# Fitting a minibinder to an EthD family reductase

The surface this binder covers is a largely helical patch on an EthD family reductase from Chitinophaga, where nonpolar side chains lie among threonines and charged residues. The binder is an 80-residue miniprotein that meets it mainly with its first two helices.

Target sequence: MKTTLSLVLLSIGFLFSCQQQPPAVSSNSSVSVNSSDSTDSPVTRKGMIKVTILYPYSEGKHFDMHYYEHTHMPLVATLMGDSLKAVKIDKGIASGRPGEPLPFAAIGYLYFERLSAYENALAPYADTIRKDIAKYTDIIPVIQVSEVLQ

Starting binder: MDEEAEEFVQYLMRQVRNRRLSPEERALFRRILALAVEIVNSASSPEERAAKRRLGRALRRGERRPEEVEEALRELLRRQ

The two are predicted to dock like this:
């Protein structure tokens, strides 16, 4: 049976990514807490492609953060080469809603100038990268490709 | 991954990022890196792991050319 729940979760994420408060949000988005990193760094700008890799937290699943941070993601970055403009890695620490369980154990971020740069860089190494996932986790990641708006 | 295999992977990643190498040399090391990781992630016999360790040592010591190491690793993967 096809899982409509997966589609619903993606739709909920879409709804929560609301963005329409242009004057205040657009200026504040460039001055958001990370604007100095993003605005002063050419590697994260409006129009880039952001690949987000989310590892849903589930009790009983394993995630080796040390391997992910020090082996897997450096391997990915090395294989992607110059097409990859930035890499970011987050460790999940809490739900943003009090009393709720942690939603994600880890989140990775890969930035490219355009979709074709991501697709072309990944193609020769996709199988190698996918097989390496088992070295650090039995979580099935959720992968979203997004356009950076700010 | 055993300690020596990890050292080889780290060495290869350093070569791919080494801006003193030509783009062609970096691309060759990237191909070698992918092969080395594939062997680590596949079911390997002790003999295959030992062969990879010898190739890694020879490459790091300059005793074999990178092109030769690439072909040798491809051959190890074909045997699986």
């Amino acid at each position: 049976m096809k899982t409509t729940l997966s589609l619903v979760l993606l739709s909920i994420g879409f709804l929560f990514s609301c963005q329409q408060q242009p004057p205040a949000v657009s200026s504040n988005s460039s001055v958001s807490v990370n604007s100095s990193d993003s605005t002063d760094s050419p590697v994260t700008r409006k129009g880039m492609i952001k690949v987000t890799i989310l590892y849903p937290y589930s009790e009983g699943k394993h995630f080796d953060m040390h391997y992910y941070e020090h082996t897997h993601m450096p391997l990915v970055a090395t294989l992607m080469g110059d097409s990859l403009k930035a890499v970011k890695i987050d460790k999940g620490i809490a739900s943003g809603r009090p009393g709720e369980p942690l939603p994600f154990a880890a989140i990775g971020y890969l930035y490219f100038e355009r979709l074709s740069a991501y697709e072309n860089a990944l193609a020769p190494y996709a199988d190698t990268i996918r097989k390496d996932i088992a070295k650090y986790t039995d979580i099935i990641p959720v992968i979203q490709v997004s356009e950076v708006l700010q | 991954m055993d300690e020596e295999a990890e050292e080889f992977v780290q060495y290869l990643m350093r070569q791919v990022r080494n801006r003193r190498l030509s783009p062609e040399e970096r691309a060759l090391f990237r191909r070698i890196l992918a092969l080395a990781v594939e062997i680590v992630n596949s079911a390997s016999s002790p003999e295959e792991r030992a062969a990879k360790r010898r190739l890694g040592r020879a490459l790091r010591r300059g005793e074999r050319r990178p092109e030769e190491v690439e072909e040798a690793l491809r051959e190890l993967l074909r045997r699986q």

Every structure and binding outcome here comes from a computational prediction, and none has been measured. Each candidate makes one or two changes to the binder and is compared with the baseline, the best design so far.

## 1. Arg19→Gln + Val37→Leu

Does Arg19→Gln + Val37→Leu help, hurt, or make no difference? It is predicted to hurt, and the starting design remains the baseline.

In the baseline, loop residue Arg19 forms a salt bridge with target Asp82, while Val37 in helix 2 rests against target Leu75 and Thr128. The candidate cannot be placed reliably on the target. The larger leucine may crowd its site, but the pair does not separate that effect from the loss of arginine.

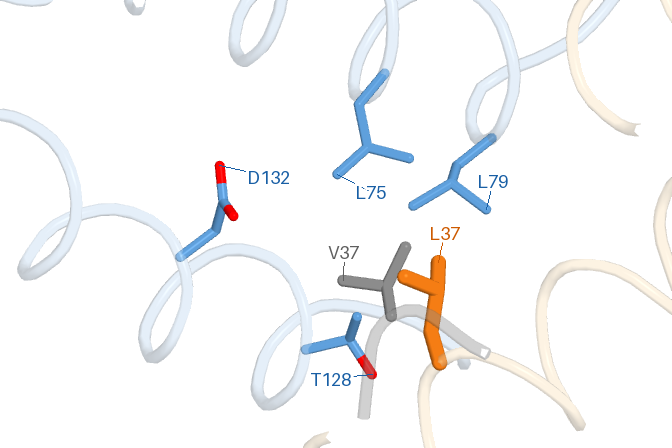
Val37→Leu near target Leu75, Leu79, Thr128 and Asp132, with the old side chain gray, the new one orange and target residues blue. Only one of the repeated predictions is pictured each time, with dashes for its possible hydrogen bonds; the text follows the consensus of the predictions, so the two can differ.

## 2. Arg19→Asn

Does Arg19→Asn improve binding, or is it a liability? Neither; predicted binding is about the same, and the baseline stays.

Asparagine gives up the salt bridge to target Asp82 and finds no lasting partner. The bridge therefore seems dispensable, as exposed charge pairs often are, which casts suspicion on Val37→Leu in the previous candidate.

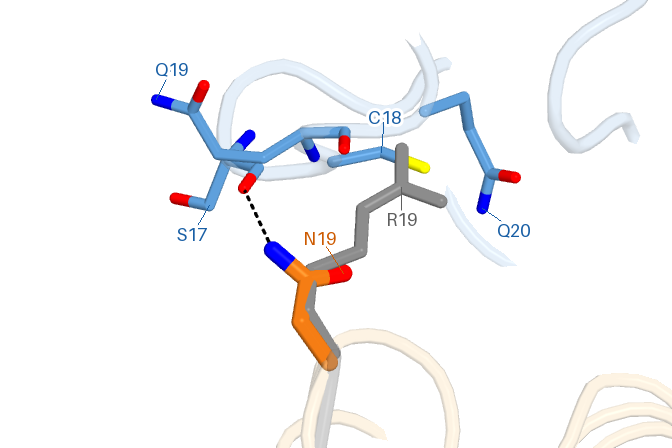
Arg19→Asn with target Ser17, Cys18, Gln19 and Gln20.

## 3. Arg30→Tyr + Glu38→Gln

Should you prioritize Arg30→Tyr + Glu38→Gln when choosing binders to make? No; predicted binding falls sharply, and both changes are dropped.

Both positions lie in helix 2. Arg30 hydrogen-bonds to the backbone of target Thr78 and lies against target Leu79 and Tyr125. Glu38 hydrogen-bonds to target Thr128 and pairs with target Lys131, though it sits near the like charge of target Asp127. The candidate has no trustworthy bound arrangement, so its contacts cannot tell us which change does the damage.

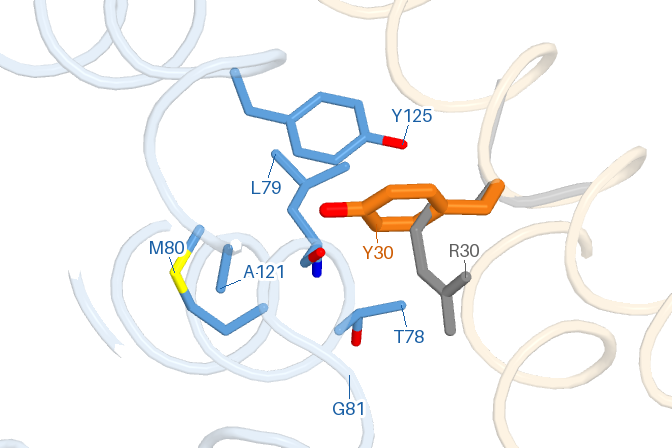
Arg30→Tyr with target Thr78, Leu79 and Tyr125.

## 4. Ala34→Val + Val40→Ile

In your opinion, does Ala34→Val + Val40→Ile push affinity up or down? Up, in the prediction, and both changes enter the baseline.

In helix 2, Val34 meets target Tyr125 as alanine does, but offers more nonpolar surface. Loop residue Val40 only grazes target Lys135, whereas Ile40 packs against it and adds a backbone hydrogen bond. Elsewhere, binder Met1, Glu6 and Gln10 gain contacts with target Tyr67, Thr71 and His70, respectively. Binder Arg30 and Leu33 leave target Leu79, and Glu38 moves clear of target Asp127. The binder seems to settle differently, and either change could be responsible.

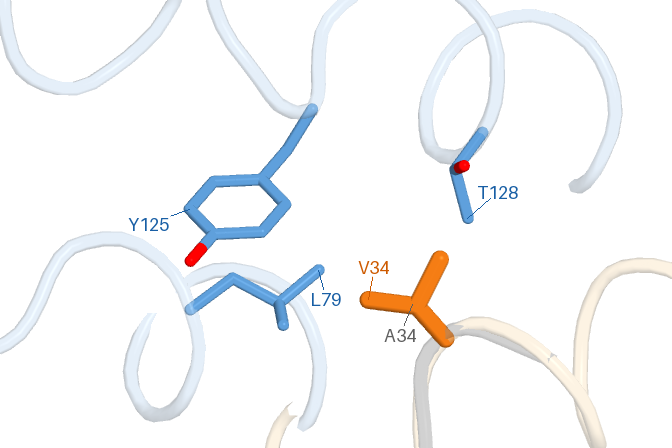
Ala34→Val with target Leu79, Tyr125 and Thr128.

## 5. Arg17→Trp + Arg30→Glu

What does Arg17→Trp + Arg30→Glu do to binding? Modelled binding becomes weaker, so the baseline holds.

In helix 1, Arg17 now only brushes target Thr78, while tryptophan packs against it and forms a hydrogen bond. At position 30, glutamate replaces packing on target Tyr125 with a hydrogen bond. These contacts do not readily explain the decline, though position 30 may prefer a long, positive side chain.

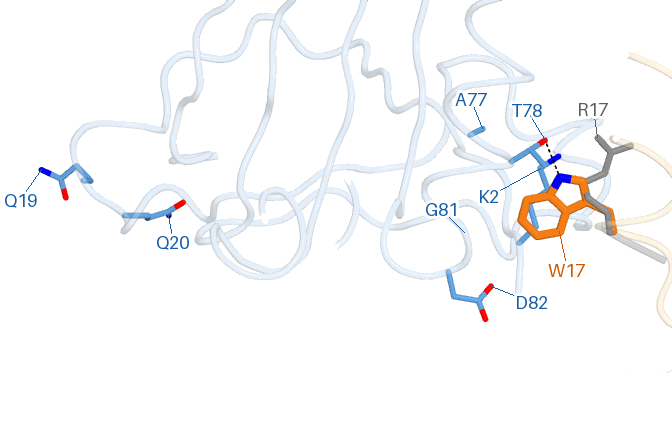
Arg17→Trp with target Ala77, Thr78, Gly81 and Asp82.

## 6. Glu6→Lys + Val37→Thr

How would you rate Glu6→Lys + Val37→Thr: helpful, harmful, or neutral? Harmful, by prediction, and neither change is kept.

Glu6 in helix 1 hydrogen-bonds to target Thr71, while lysine merely skims target His66 and Thr71. Binder Gln10 also loses its bonds to target His70 and Thr71. Thr37 keeps valine's contact with target Thr128 but loses target Leu75, plausibly because a hydroxyl suits a leucine less well than a methyl does.

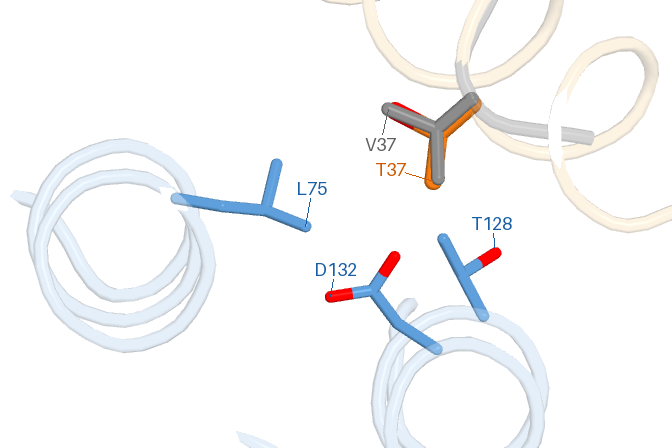
Val37→Thr with target Leu75, Thr128 and Asp132.

## 7. Met13→Asp + Leu33→Gln

Is Met13→Asp + Leu33→Gln an improvement or a liability? It is a severe predicted liability, and the baseline is unchanged.

Met13 in helix 1 lies across target Pro74, Leu75 and Thr78, and Leu33 in helix 2 meets the same Leu75. With both replaced, no dependable complex emerges. Burying charged or polar groups against this nonpolar patch probably costs them their water without supplying new partners.

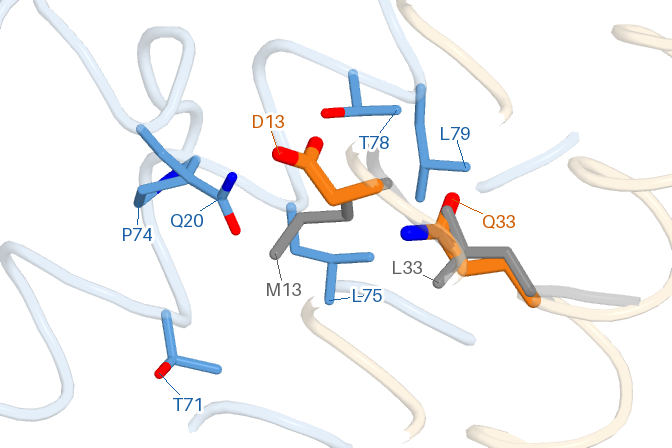
Met13→Asp + Leu33→Gln with target Pro74, Leu75, Thr78 and Leu79.

## 8. Arg30→Lys

Does Arg30→Lys deserve priority among binders to make? Yes; computed binding rises, and Lys30 joins the baseline.

Arginine at this stage rests only on target Tyr125. Lysine keeps that contact, packs against target Leu79 and hydrogen-bonds to its backbone. The charge is the same, so the gain likely comes from fit, with the compact amine reaching the backbone while the carbon chain covers nonpolar surface.

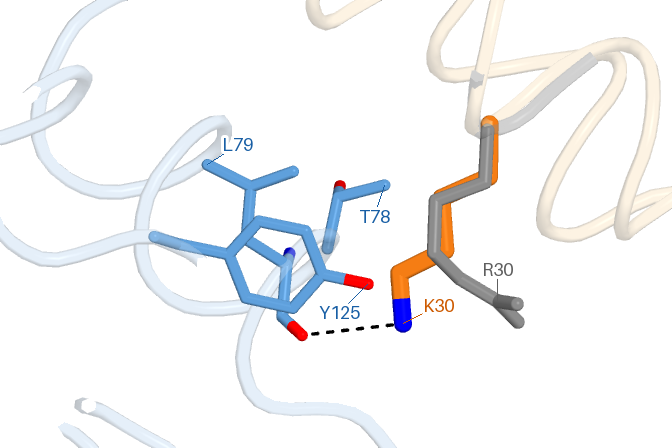
Arg30→Lys with target Thr78, Leu79 and Tyr125.

## 9. Arg17→Gln + Pro23→Ala

Which way do you think Arg17→Gln + Pro23→Ala moves affinity? Neither way, it seems from the prediction, so the pair is not adopted.

In this baseline Arg17 hydrogen-bonds to target Thr78, and glutamine does likewise, suggesting that the bond needs no charge. Position 23 in helix 2 has no persistent target contact as either proline or alanine.

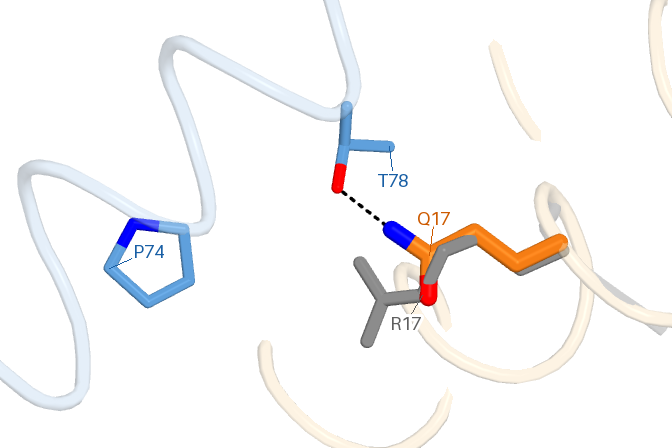
Arg17→Gln with target Pro74 and Thr78.

## 10. Gln10→His + Arg60→Met

What consequence does Gln10→His + Arg60→Met have? Predicted binding becomes stronger, and both changes carry forward.

His10 in helix 1 preserves glutamine's hydrogen bonds to target Thr71 and the backbone of target His70. Position 60 in helix 3 makes no regular contact before or after. The contacts leave the gain unexplained, and neither change can claim it alone.

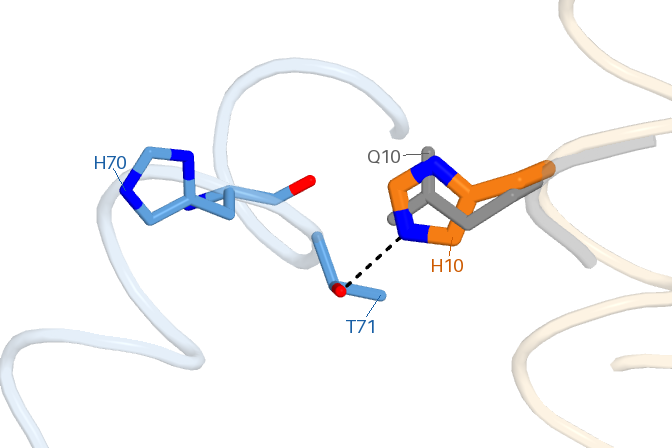
Gln10→His with target His70 and Thr71.

## 11. Met13→Ala + Ile40→Leu

Would you call Met13→Ala + Ile40→Leu helpful, harmful, or neutral? Very harmful to modelled binding, so the baseline stands.

Alanine retains methionine's contact with target Thr78 but no longer reaches target Pro74 or Leu75. Leu40 makes a backbone hydrogen bond with target Lys135, which Ile40 here scarcely touches, while binder Asn41 loses its bond to target Asp132. Uncovering the nonpolar patch is a likely cause, although the loop may contribute.

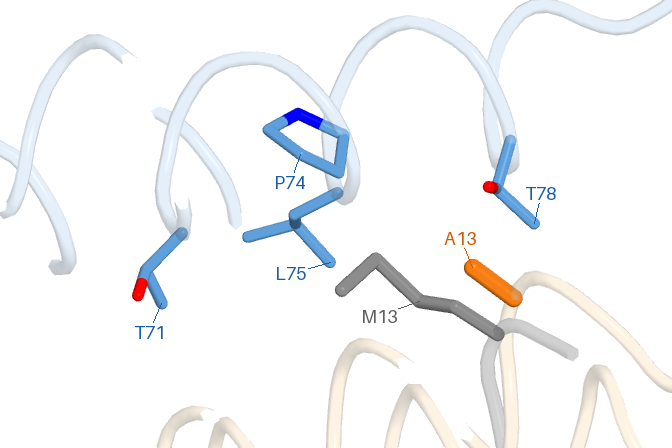
Met13→Ala with target Thr71, Pro74, Leu75 and Thr78.

## 12. Glu6→Lys

Does Glu6→Lys alone improve binding or impair it? Neither; it is predicted to be roughly neutral, and Glu6 stays.

The hydrogen bond to target Thr71 dwindles to a glancing contact at no evident cost. This points toward Val37→Thr as the trouble in candidate 6, although the baseline has changed since then.

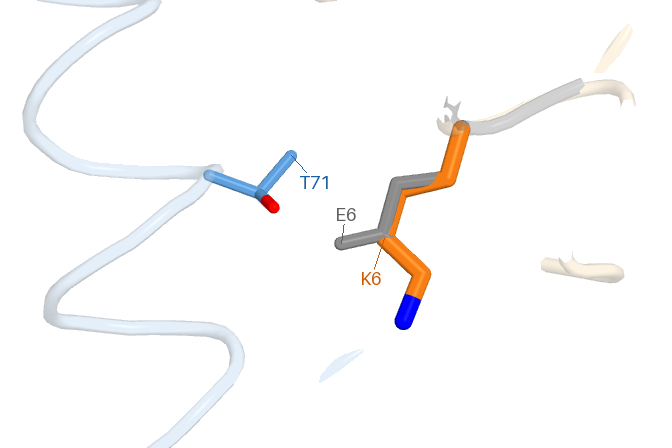
Glu6→Lys with target Thr71.

## 13. Met1→Gln + Asn41→Asp

Should Met1→Gln + Asn41→Asp move up your list of binders to make? Yes; expected binding rises, and this becomes the baseline.

At the binder's tip, Gln1 lies against target Tyr67 just as methionine does. Loop residue Asn41 touches target Lys131 and Lys135 and hydrogen-bonds to target Asp132, yet aspartate holds none of these contacts. Meanwhile binder Glu6 gains packing on target Tyr67 and Thr71, His10 settles against that same threonine, and Leu33 leaves target Thr78. Closer seating of helix 1 may outweigh the losses.

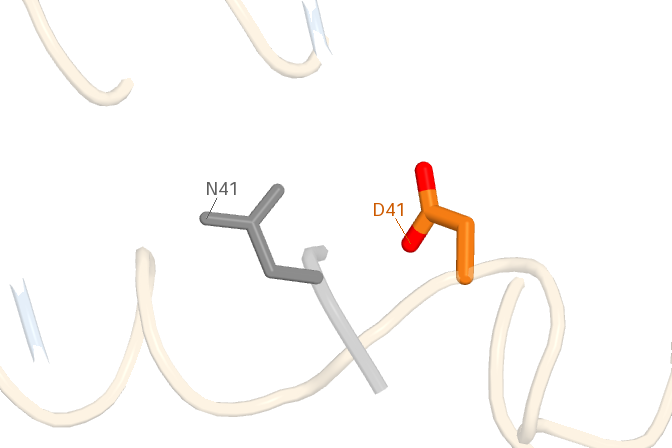
Asn41→Asp, with no target residue near enough to draw.

## 14. Leu33→Pro

Would you expect Leu33→Pro to send affinity up or down? Far down, the prediction says, and Leu33 is retained.

Proline still touches target Leu75, as leucine does, but the binder sits differently on the target. Proline lacks the backbone hydrogen that helical bonding requires, so it probably distorts helix 2.

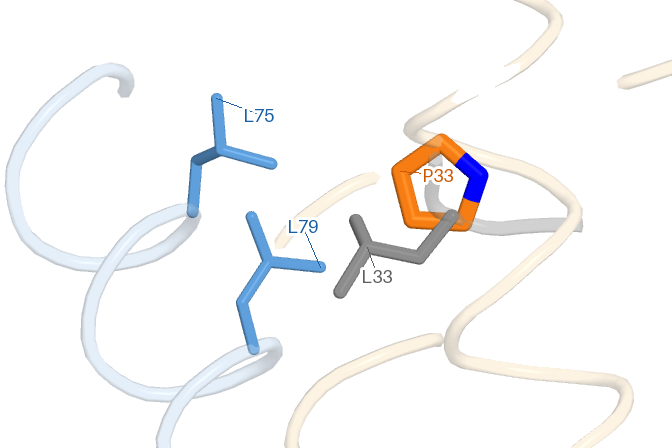
Leu33→Pro with target Leu75 and Leu79.

## 15. Arg64→Ile

What effect does Arg64→Ile have on binding? Essentially none is predicted, and the baseline keeps arginine.

Neither side chain at this loop position engages the target consistently, which may be why trading a charge for a nonpolar group matters so little.

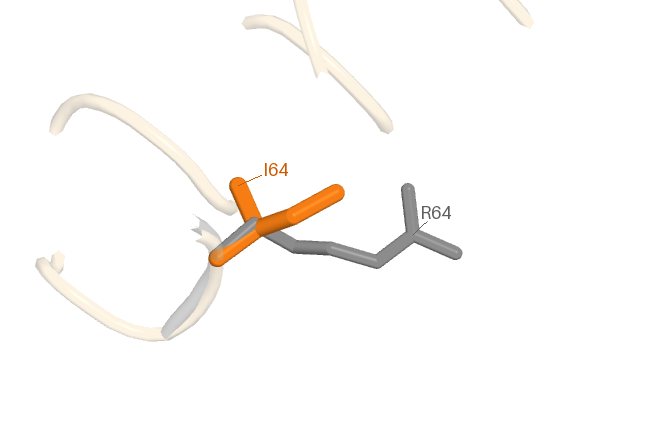
Arg64→Ile, with no target residue within drawing range.

## 16. Glu6→Ser + Val34→Ser

Does Glu6→Ser + Val34→Ser help, hurt, or leave things level? It hurts computed binding and is set aside.

Ser6 hardly reaches target Thr71, giving up glutamate's hydrogen bond and packing there, along with its contact with target Tyr67. Ser34 still meets target Tyr125 and adds a hydrogen bond to target Thr128, but binder Lys30 loses its bond to that tyrosine. Since position 6 tolerates lysine in an earlier baseline, losing valine's nonpolar bulk is the likelier cause.

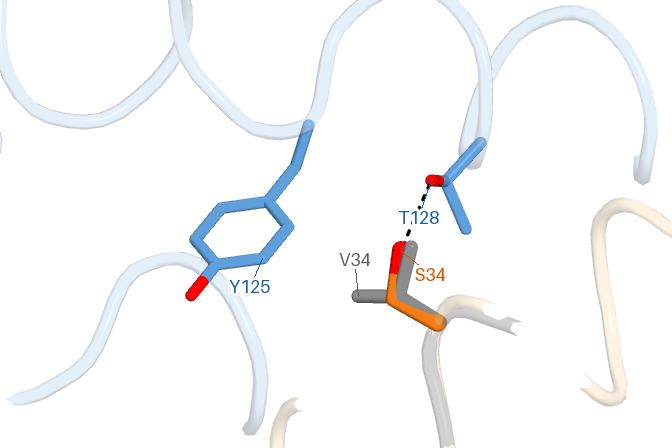
Val34→Ser with target Tyr125 and Thr128.

## 17. Lys30→His + Glu38→Met

Is Lys30→His + Glu38→Met an asset or a liability? A liability, as modelled, so the baseline remains.

Histidine keeps lysine's packing on target Tyr125 but loses the hydrogen bond to it and all contact with target Leu79. Met38 lies against target Asp127, Thr128 and Lys131 without glutamate's hydrogen bond to that threonine. Packing alone apparently cannot replace these polar links.

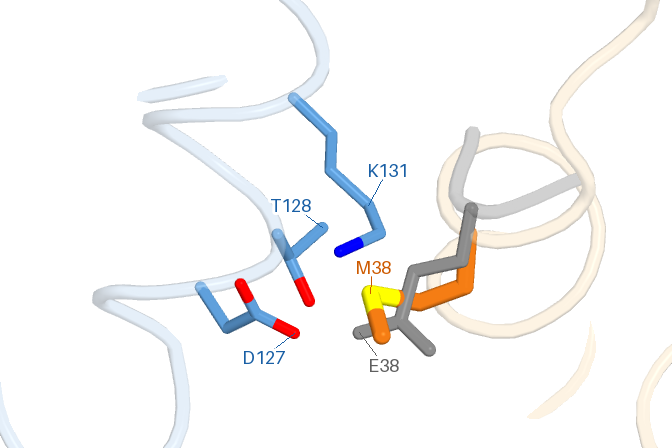
Glu38→Met with target Asp127, Thr128 and Lys131.

## 18. Met13→Arg + Glu38→Asp

Would you prioritize making Met13→Arg + Glu38→Asp? Better not; predicted binding falls, and the pair is discarded.

Arg13 touches target Pro74 and Thr78 and hydrogen-bonds to both, but loses methionine's contact with target Leu75. Asp38 keeps the bond to target Thr128 and forms a salt bridge with target Lys131, while coming near the negative charge of target Asp127. Lost nonpolar packing, repulsion, or both may outweigh the new bonds.

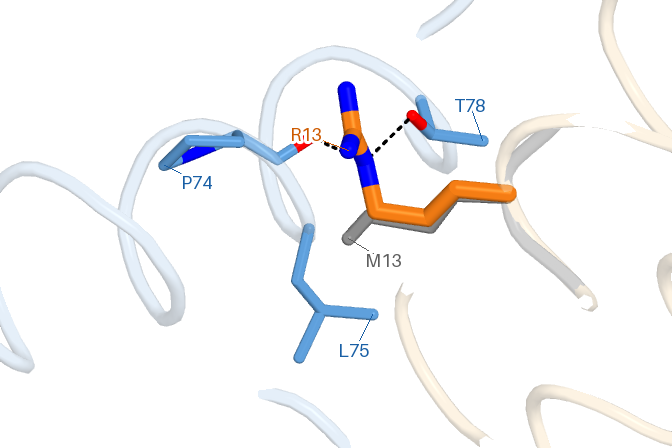
Met13→Arg with target Pro74, Leu75 and Thr78.

## 19. Ile32→Val + Arg65→Pro

What is your view: does Ile32→Val + Arg65→Pro raise or lower affinity? It lowers predicted affinity, and neither change is kept.

Position 32 in helix 2 and position 65 in a loop lack stable target contacts in both designs, so the interface offers no explanation. An effect on the binder's own fold is possible.

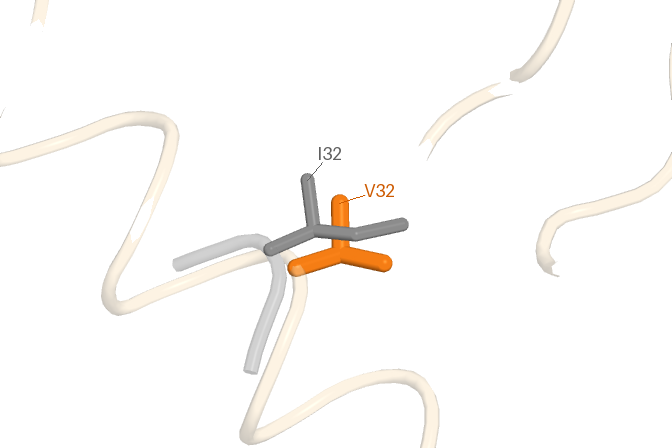
Ile32→Val, with no target residue close enough to show.

## What this target wants

The best design is candidate 13, whose predicted binding is far better than that of the starting design and whose interface is modelled with confidence. It carries Met1→Gln + Gln10→His + Arg30→Lys + Ala34→Val + Val40→Ile + Asn41→Asp + Arg60→Met.

Final binder: QDEEAEEFVHYLMRQVRNRRLSPEERALFKRILVLAVEIIDSASSPEERAAKRRLGRALMRGERRPEEVEEALRELLRRQ

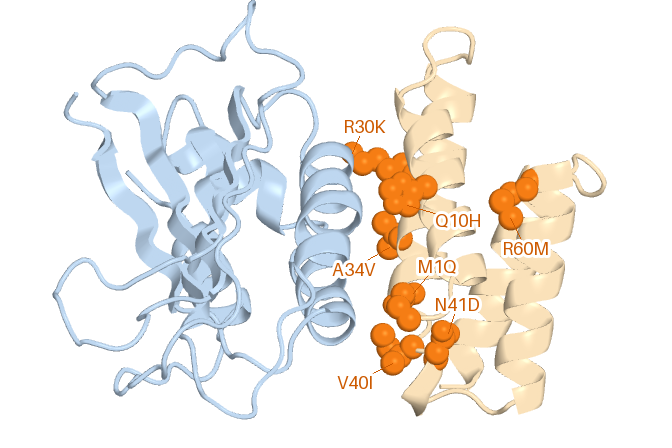
The whole final complex, with the target pale blue, the binder pale orange and side chains that differ from the start as orange spheres.

The predictions favor a nonpolar center around target Leu75, built from binder Met13, Leu33 and Val37, with Val34 against target Tyr125. Position 13 appears to need a long nonpolar side chain, and position 37 one of valine's size and character, though both inferences rest on paired changes.

Around that center, they favor specific polar partners. Binder Lys30, the only gain isolated by a single change, links target Leu79 and Tyr125. Binder Glu38 bonds to target Thr128, and His10 to target His70 and Thr71. Binder Gln1 and Ile40 cover the edges at target Tyr67 and Lys131, while binder positions 6, 17, 19, 23 and 64 each tolerate at least one substitute.

The predictions argue against proline in the middle of helix 2, shrinking Met13, placing polar groups in the nonpolar center, and putting rings or a negative charge at position 30. Every pair that replaces Glu38 also fares worse, so glutamate is the safer choice there.